# Side-chain edits in a minibinder against a Buchnera 5'-3' exonuclease

The target was the 5'-3' exonuclease domain of the 5'-3' exonuclease from *Buchnera aphidicola* subsp. *Schizaphis graminum*. Its site consisted of helices and loops bearing both hydrophobic and charged side chains.

Target sequence: IYPKEFIDLLALMGDSSDNIPGVPKIGIKTALFLLKKFSNIKNIYNNIEKIQSLPFRNAKNAAIQLKNYKKTAFLSYQLAKIKLDVPINITSEEITLKK

Starting minibinder, 94 residues: GLRSLDLYVVAYREDGRVAFGILLATPDDRIVAKAEVDEREALRLVERIVRAAERTGSADVEVVLAQVRRLARAIRSGEEDLDWFDVPIEVPER

Predicted structure:
């Protein structure tokens, strides 16, 4: 079983702790909104021209960033796939932010 | 001291089953912890996180767990393909 939508989320928003760049200026909520609307990163890009008109504050900027950083987004997708082949755990120690 | 974090609980369908992405992030969207788990582990993990925040008074564990179950139902029924909620929490730094 592989984690499809979680990989797409990380590809958009990035994860500096795992050296996944993401798309600049795309935060967690913007990425989640896009994935709820379009399901995955491929569909987001197939619908790129619709993004600037979506009902959230930074939709124009999000569309610009997605267009400008398409290569980075798909590189980040591949990086996120590799990272998820390693067990990922949240422990009580991680809740206290010991890392 | 206390640290402000956002707990994101993301539900989606994976191979016909409900899966959860659990994220803890700073208010500026830097991920400090993440996991992908099934529904049972999501309830256990979210409970552990929110009980830490309940001790600081920043969250109510029963309310948050009800939201996890709501997401699971929405995904399982096909009402949603992906849905999520986030909870601002304060947790001890040490």
């Amino acid at each position: 079983i592989y984690p499809k939508e979680f990989i797409d989320l990380l590809a958009l928003m990035g994860d500096s702790s795992d050296n996944i760049p993401g798309v600049p200026k795309i935060g967690i909520k913007t990425a989640l909104f896009l994935l709820k609307k379009f399901s995955n990163i491929k569909n987001i890009y197939n619908n790129i021209e619709k993004i600037q008109s979506l009902p959230f504050r930074n939709a124009k900027n999000a569309a610009i960033q997605l267009k400008n950083y398409k290569k980075t987004a798909f590189l980040s997708y591949q990086l996120a796939k590799i990272k998820l082949d390693v067990p990922i755990n949240i422990t009580s120690e991680e809740i206290t932010l010991k890392k | 001291g206390l640290r402000s974090l956002d707990l994101y609980v993301v539900a989606y369908r994976e191979d016909g089953r409900v899966a959860f992405g659990i994220l803890l992030a700073t208010p500026d969207d830097r991920i400090v912890a993440k996991a992908e788990v099934d529904e049972r582990e999501a309830l256990r993990l979210v409970e552990r996180i929110v009980r830490a925040a309940e001790r600081t008074g920043s969250a109510d564990v029963e309310v948050v767990l009800a939201q996890v179950r709501r997401l699971a139902r929405a995904i399982r029924s096909g009402e949603e393909d992906l849905d999520w909620f986030d909870v601002p929490i304060e947790v001890p730094e040490r």

All structures and outcomes described here were computed, and none was measured.

In the starting model, binder Y8, V10 and W84 gathered around target L32, while binder Y12, E14, L23 and E36 covered the patch formed by target P3, E5 and F6. Salt bridges joined binder K34 to target D15 and D18, binder D83 to target K36, and binder D86 to target K29. Each mutant was made from and compared with the working design, the best binder up to that point. All edits refer to the binder.

## 1. V10I+A25V+K34R

V10I+A25V+K34R was predicted to be severely damaging. Binder V10 had rested on target L32 and A25 had grazed target I28, while K34 lay across target F6 and L10 to reach D15 and D18. The mutant could not be placed reliably, so its contacts were unknown. Arginine's broader head may have fitted poorly in place of lysine, but no edit was isolated.

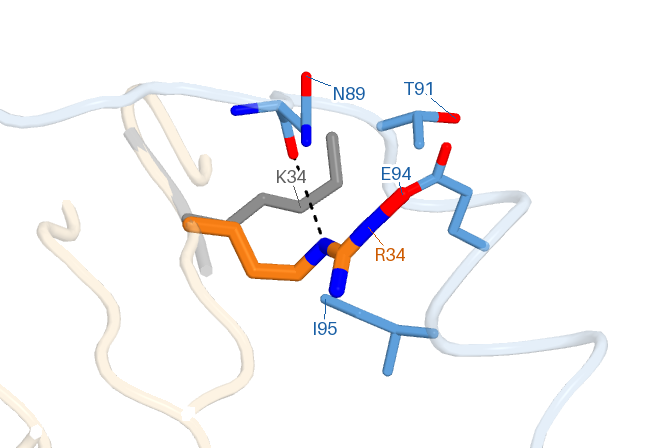
K34R near target N89, T91, E94 and I95, with the old binder laid onto the new pose (old side chain gray, new orange, target residues blue). Dashes in these pictures mark polar contacts in a single prediction; a bond that most other predictions lack is treated as absent in the text.

## 2. Y12W

Y12W was predicted to be tolerated, without benefit. Tyrosine had touched target E5, and the larger indole reached P3 as well. Contacts lost elsewhere, including that of binder Y8 with target L32, may have offset the gain. The starting design was retained.

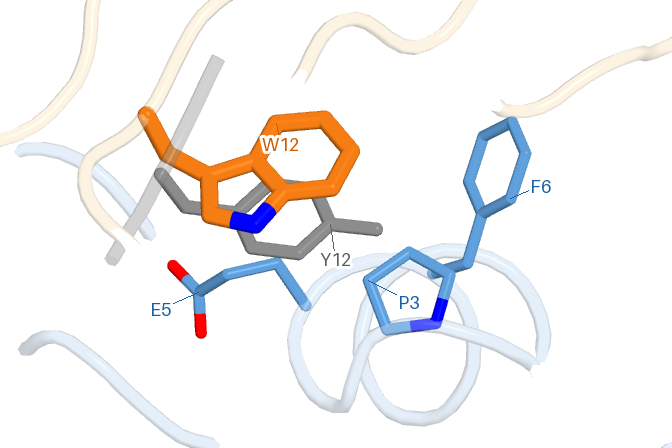
Y12W beside target P3, E5 and F6.

## 3. D86Y

With D86Y, the modelled interface was about as good as before, and the edit was dropped. The salt bridge to target K29 gave way to tyrosine packing against that lysine, which also gained a hydrogen bond from binder Y8. These contacts plausibly made up for the missing charge pair.

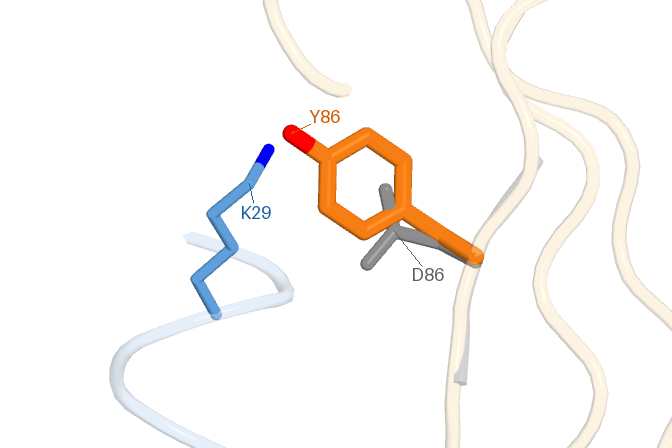
D86Y beside target K29.

## 4. E36Y+A52E+V63A+R94Q

E36Y+A52E+V63A+R94Q left predicted binding essentially unchanged and was not kept. Binder Y36 lay against target P3 and F6, as the glutamate had. The other edited positions had no persistent contact with the target before or after, consistent with the neutral result.

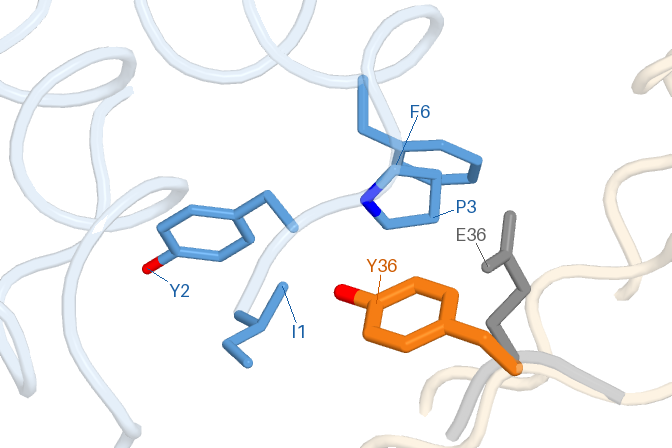
E36Y near target I1, Y2, P3 and F6, with the old binder superimposed on the new pose.

## 5. L82F

L82F was predicted to boost binding. Leucine had contacted target E5 and K36, and phenylalanine kept both while extending to L32 and L35. The larger ring probably covered this hydrophobic helix surface more fully. The mutant became the working design.

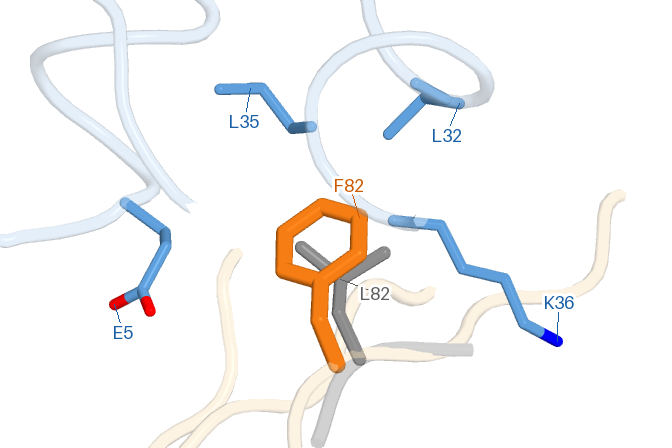
L82F among target E5, L32, L35 and K36.

## 6. A52E+F82L+R94Q

The modelled interface deteriorated with A52E+F82L+R94Q. Restoring leucine gave up the contacts of position 82 with target L32 and L35, and the binder shifted. Binder E52 and Q94 only brushed target L97 and K99, respectively. Loss of the ring was the likeliest cause, given its effect alone, and the working design kept F82.

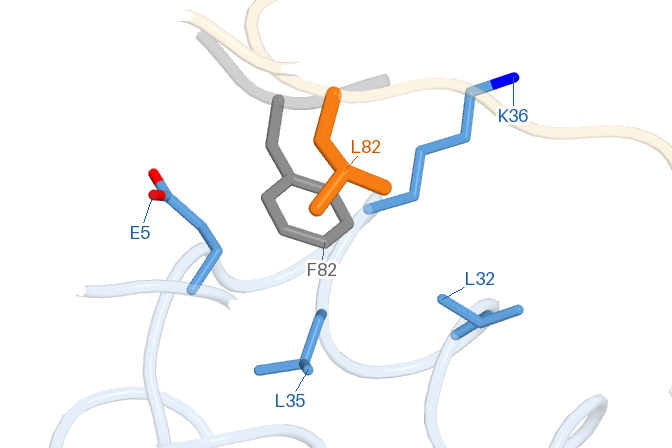
F82L among target E5, L32, L35 and K36.

## 7. I22V+E36Y+F82L+R94Q

By the model, I22V+E36Y+F82L+R94Q was less likely to bind, and it was discarded. Binder position 82 again lost target L32 and L35, and the pose moved. Faint contacts of binder I22 with target F6 and binder R94 with target T96 disappeared. Binder Y36 reached target P3 and E93 in addition to F6, apparently without making up the deficit.

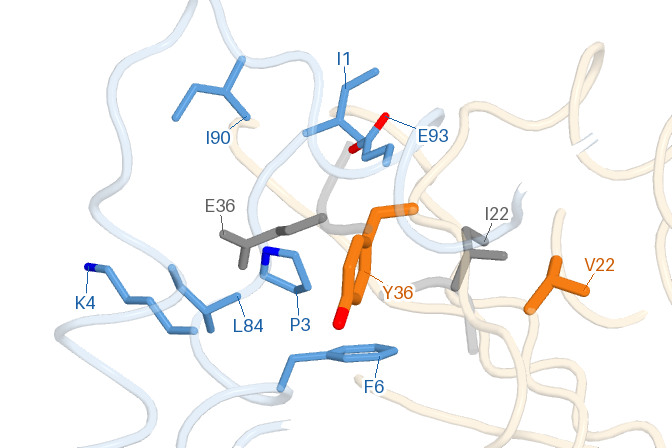
E36Y and I22V with target I1, P3, K4, F6, L84, I90 and E93.

## 8. Y12W+E36Y+A52E+R94Q

Y12W+E36Y+A52E+R94Q was predicted to be neutral. Binder W12 kept target E5 but exchanged F6 for P3, which binder Y36 also reached. Binder Q94 hydrogen-bonded to target T96 and leaned on K98, while binder E52 made no lasting contact. Binder K34 lost its packing with target L10, so gains and losses may have cancelled. The working design stood.

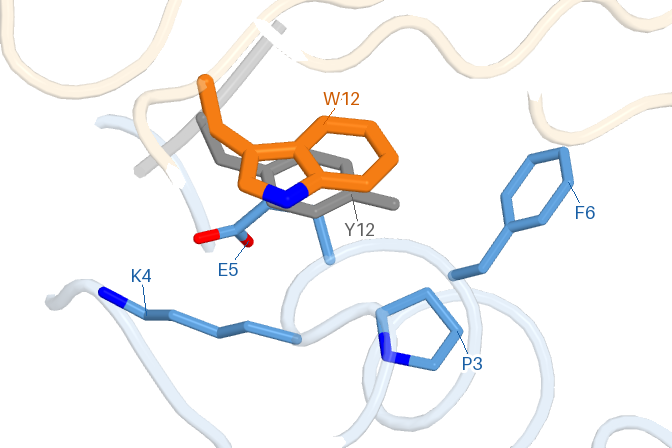
Y12W beside target P3, K4, E5 and F6.

## 9. A25V+E36Y+A52E+R94Q

The model found A25V+E36Y+A52E+R94Q about as likely to bind as the working design, which stayed in place. Binder V25 settled against target I28, Y36 added target P3, and E52 met target L97, while Q94 lost a faint touch on target T96. The pose shifted, and binder D29 lost its hydrogen bond to the backbone of target I28, possibly offsetting the added packing.

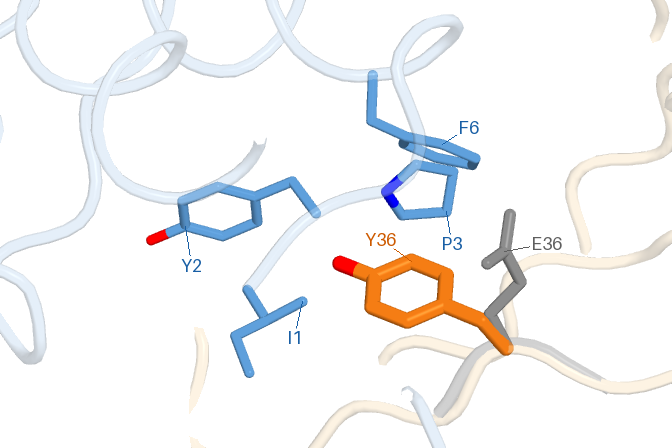
E36Y near target I1, Y2, P3 and F6, with the old binder overlaid on the new pose.

## 10. S4T+Y12W+E36Y+R94Q

S4T+Y12W+E36Y+R94Q made no clear difference to predicted binding and was not adopted. Binder T4 stayed off the target, W12 added target P3 to E5 and F6, and Y36 moved from target F6 to P3. Binder Q94 lay along target T96 to K98 and formed backbone hydrogen bonds with L97 and K99. The contacts did not explain why this brought no gain.

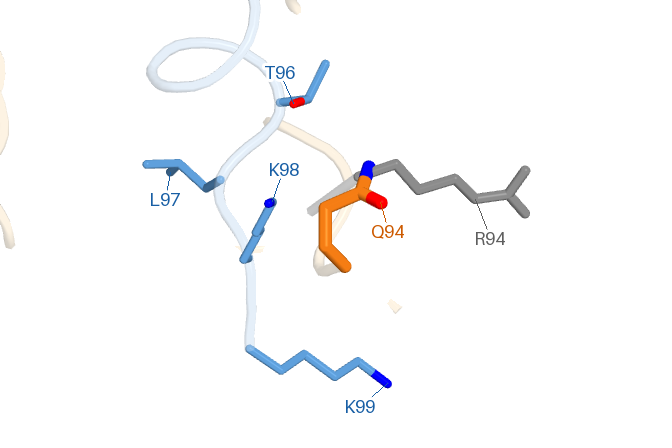
R94Q near target T96, L97, K98 and K99, with the old binder laid onto the new pose.

## 11. Y12W+E36Y+R94Q

Y12W+E36Y+R94Q was predicted to be tolerated but did not displace the working design. Binder W12 spanned target P3, E5 and F6, whereas Y36 left target F6 for I1 and P3. Binder Q94 only skimmed target T96 and L97. The aromatic edits seemed mainly to redistribute contacts over one patch.

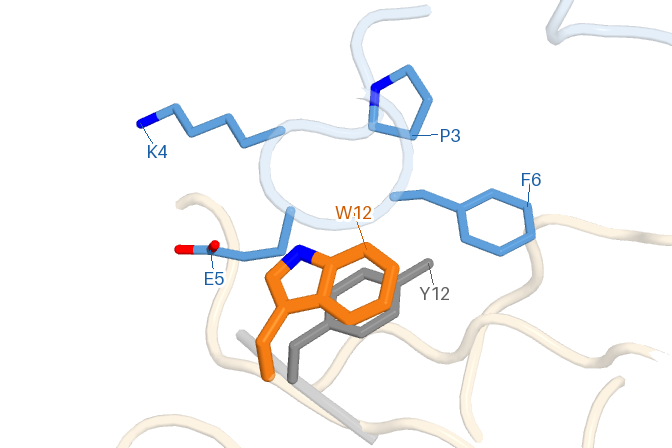
Y12W with target P3, K4, E5 and F6.

## 12. Y8E+A33G+K34Y+F82L

Y8E+A33G+K34Y+F82L was predicted to diminish binding sharply and was rejected. No dependable pose emerged. Binder Y8 had covered target I28, K29 and L32, a largely nonpolar surface likely to suit glutamate poorly. Tyrosine at 34 could not supply the charge that paired with target D15 and D18. The other edits removed a methyl group beside target I90 and the ring beside target L32 and L35. Their individual costs could not be separated.

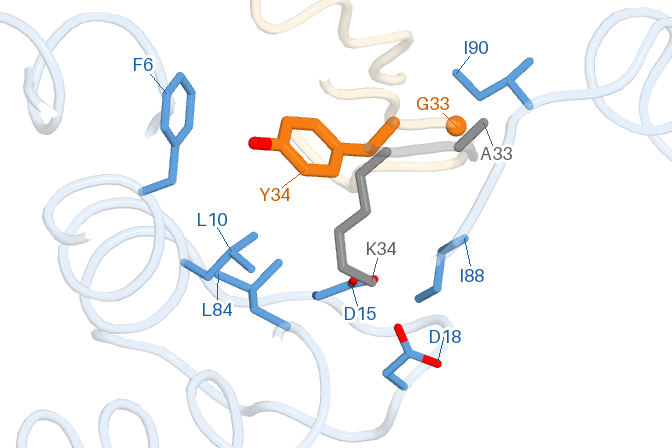
K34Y and A33G with target F6, L10, D15, D18, L84, I88 and I90.

## 13. V10I+I31P+K34Y+D83L

With V10I+I31P+K34Y+D83L, the modelled interface deteriorated greatly, leaving no credible pose and nothing to carry forward. The edits removed the charges that had paired with target D15, D18 and K36, and enlarged the side chain facing target L32. Proline may also have distorted the binder loop where I31 had met target M13 and D15. As in mutants 1 and 12, K34 had been replaced, which implicated it without isolating it.

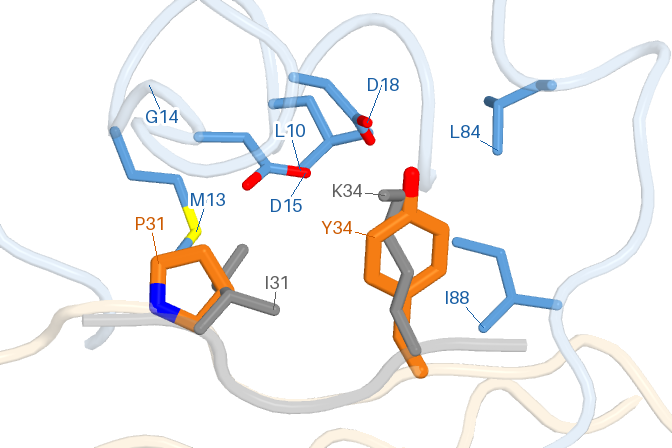
K34Y and I31P with target L10, M13, G14, D15, D18, L84 and I88.

## 14. V10I+A52E+R69E+F82L

V10I+A52E+R69E+F82L was predicted to be slightly advantageous and became the working design. Binder I10 kept target L32, E52 grazed target I95, and E69 had no stable target contact. Binder L82 again lost target L32 and L35, while binder D29 gained target G27 and V32 gained target L97. The contacts did not clearly explain the gain, but F82 was evidently dispensable in this combination.

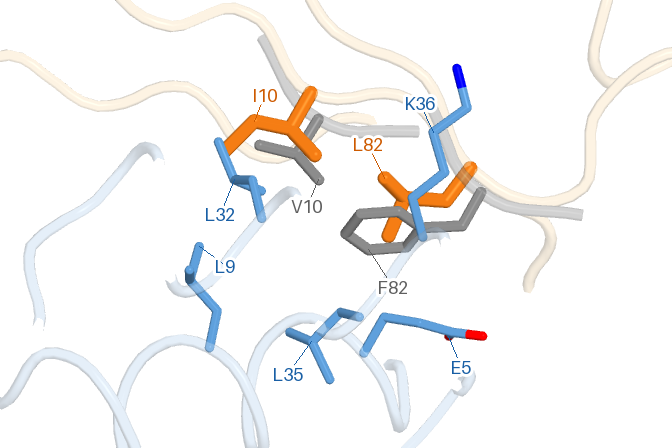
F82L and V10I with target E5, L9, L32, L35 and K36.

## 15. A25V+E52A+D86S

A25V+E52A+D86S was predicted to be damaging and was set aside. Binder V25 and A52 sat more closely against target I28 and I95, respectively, but S86 lost target K29 altogether. Unlike the tolerated tyrosine, the short serine offered no packing in place of the salt bridge. That may have accounted for the decline, although the other edits could have contributed.

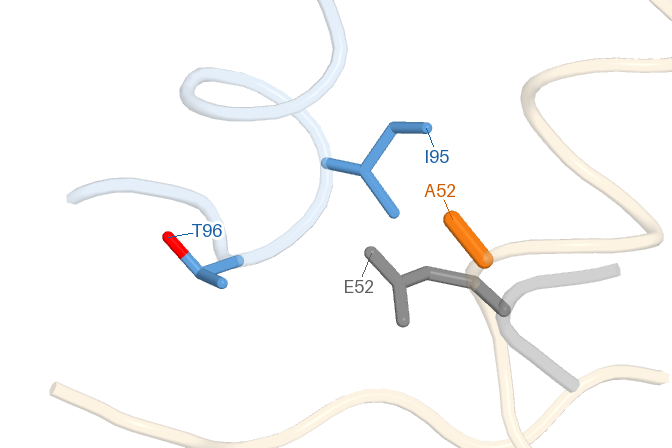
E52A beside target I95 and T96.

## 16. D83W

D83W was slightly less likely to bind, by the model, so D83 was retained. Tryptophan rested against target K36 where aspartate had formed a salt bridge, and the bridge from binder D86 to target K29 also disappeared. Aromatic packing apparently fell a little short of replacing these charge pairs.

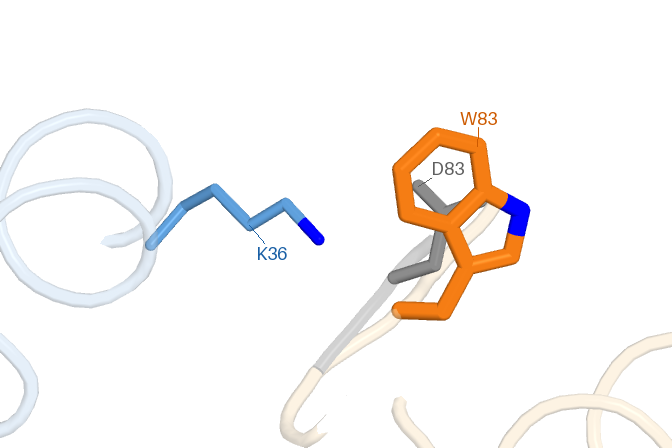
D83W beside target K36.

## 17. Y12W+A25V+R94Q

The modelled interface improved with Y12W+A25V+R94Q, and the edits were kept. Binder W12 covered target P3, E5 and F6, where tyrosine had reached only E5. Binder V25 remained marginal at target I28, and Q94 traded backbone hydrogen bonds with target L97 and K99 for light contact. Binder L82 left target E5 but gained L35 and a backbone hydrogen bond to K36. The indole's wider coverage may have helped, but these edits had all appeared in neutral mutants, so the benefit seemed to depend on their combination or background.

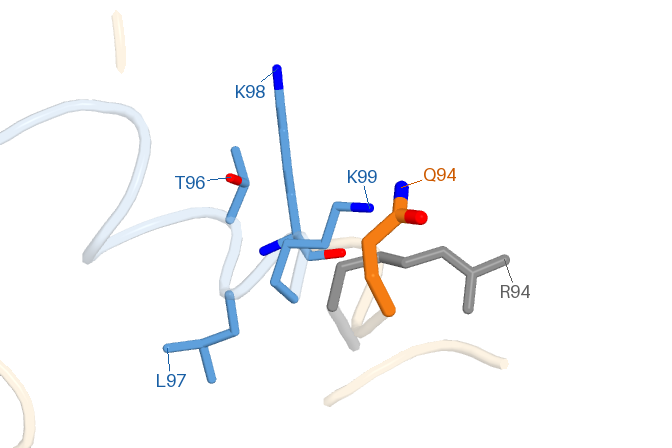
R94Q beside target T96, L97, K98 and K99.

## Final design and preferences of the site

Mutant 17 was the best design overall, differing from the start by V10I+Y12W+A25V+A52E+R69E+R94Q. It was predicted to be far better than the starting design, with moderate confidence in its interface.

Final sequence: GLRSLDLYVIAWREDGRVAFGILLVTPDDRIVAKAEVDEREALRLVERIVREAERTGSADVEVVLAQVERLARAIRSGEEDLDWFDVPIEVPEQ

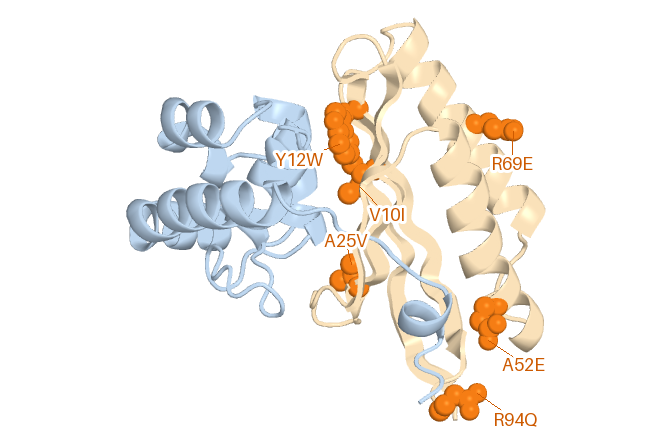
The final complex, with the target pale blue, the binder pale orange and side chains that differ from the start as orange spheres.

The predictions favored lysine at binder position 34, whose aliphatic stem crossed target F6 and L10 and whose charge met D15 and D18. Every mutant that replaced it, even with arginine, fared far worse, although each carried other edits. Around target I28, L32 and L35, the preferred designs placed aromatic or aliphatic side chains at binder positions 8, 10, 82 and 84. Phenylalanine at 82 helped alone, but leucine served in the best design. Target P3, E5 and F6 accommodated an aromatic residue at binder position 12, with tryptophan accompanying a gain only in the final combination.

Opposite the target lysines, the model slightly preferred aspartate to tryptophan at binder position 83 and accepted aspartate or tyrosine at 86. Tyrosine at 36 brought no evident benefit. On the evidence of combined edits, the predictions favored avoiding replacement of K34, an acid at 8, proline at 31 and a side chain at 86 too short to engage target K29.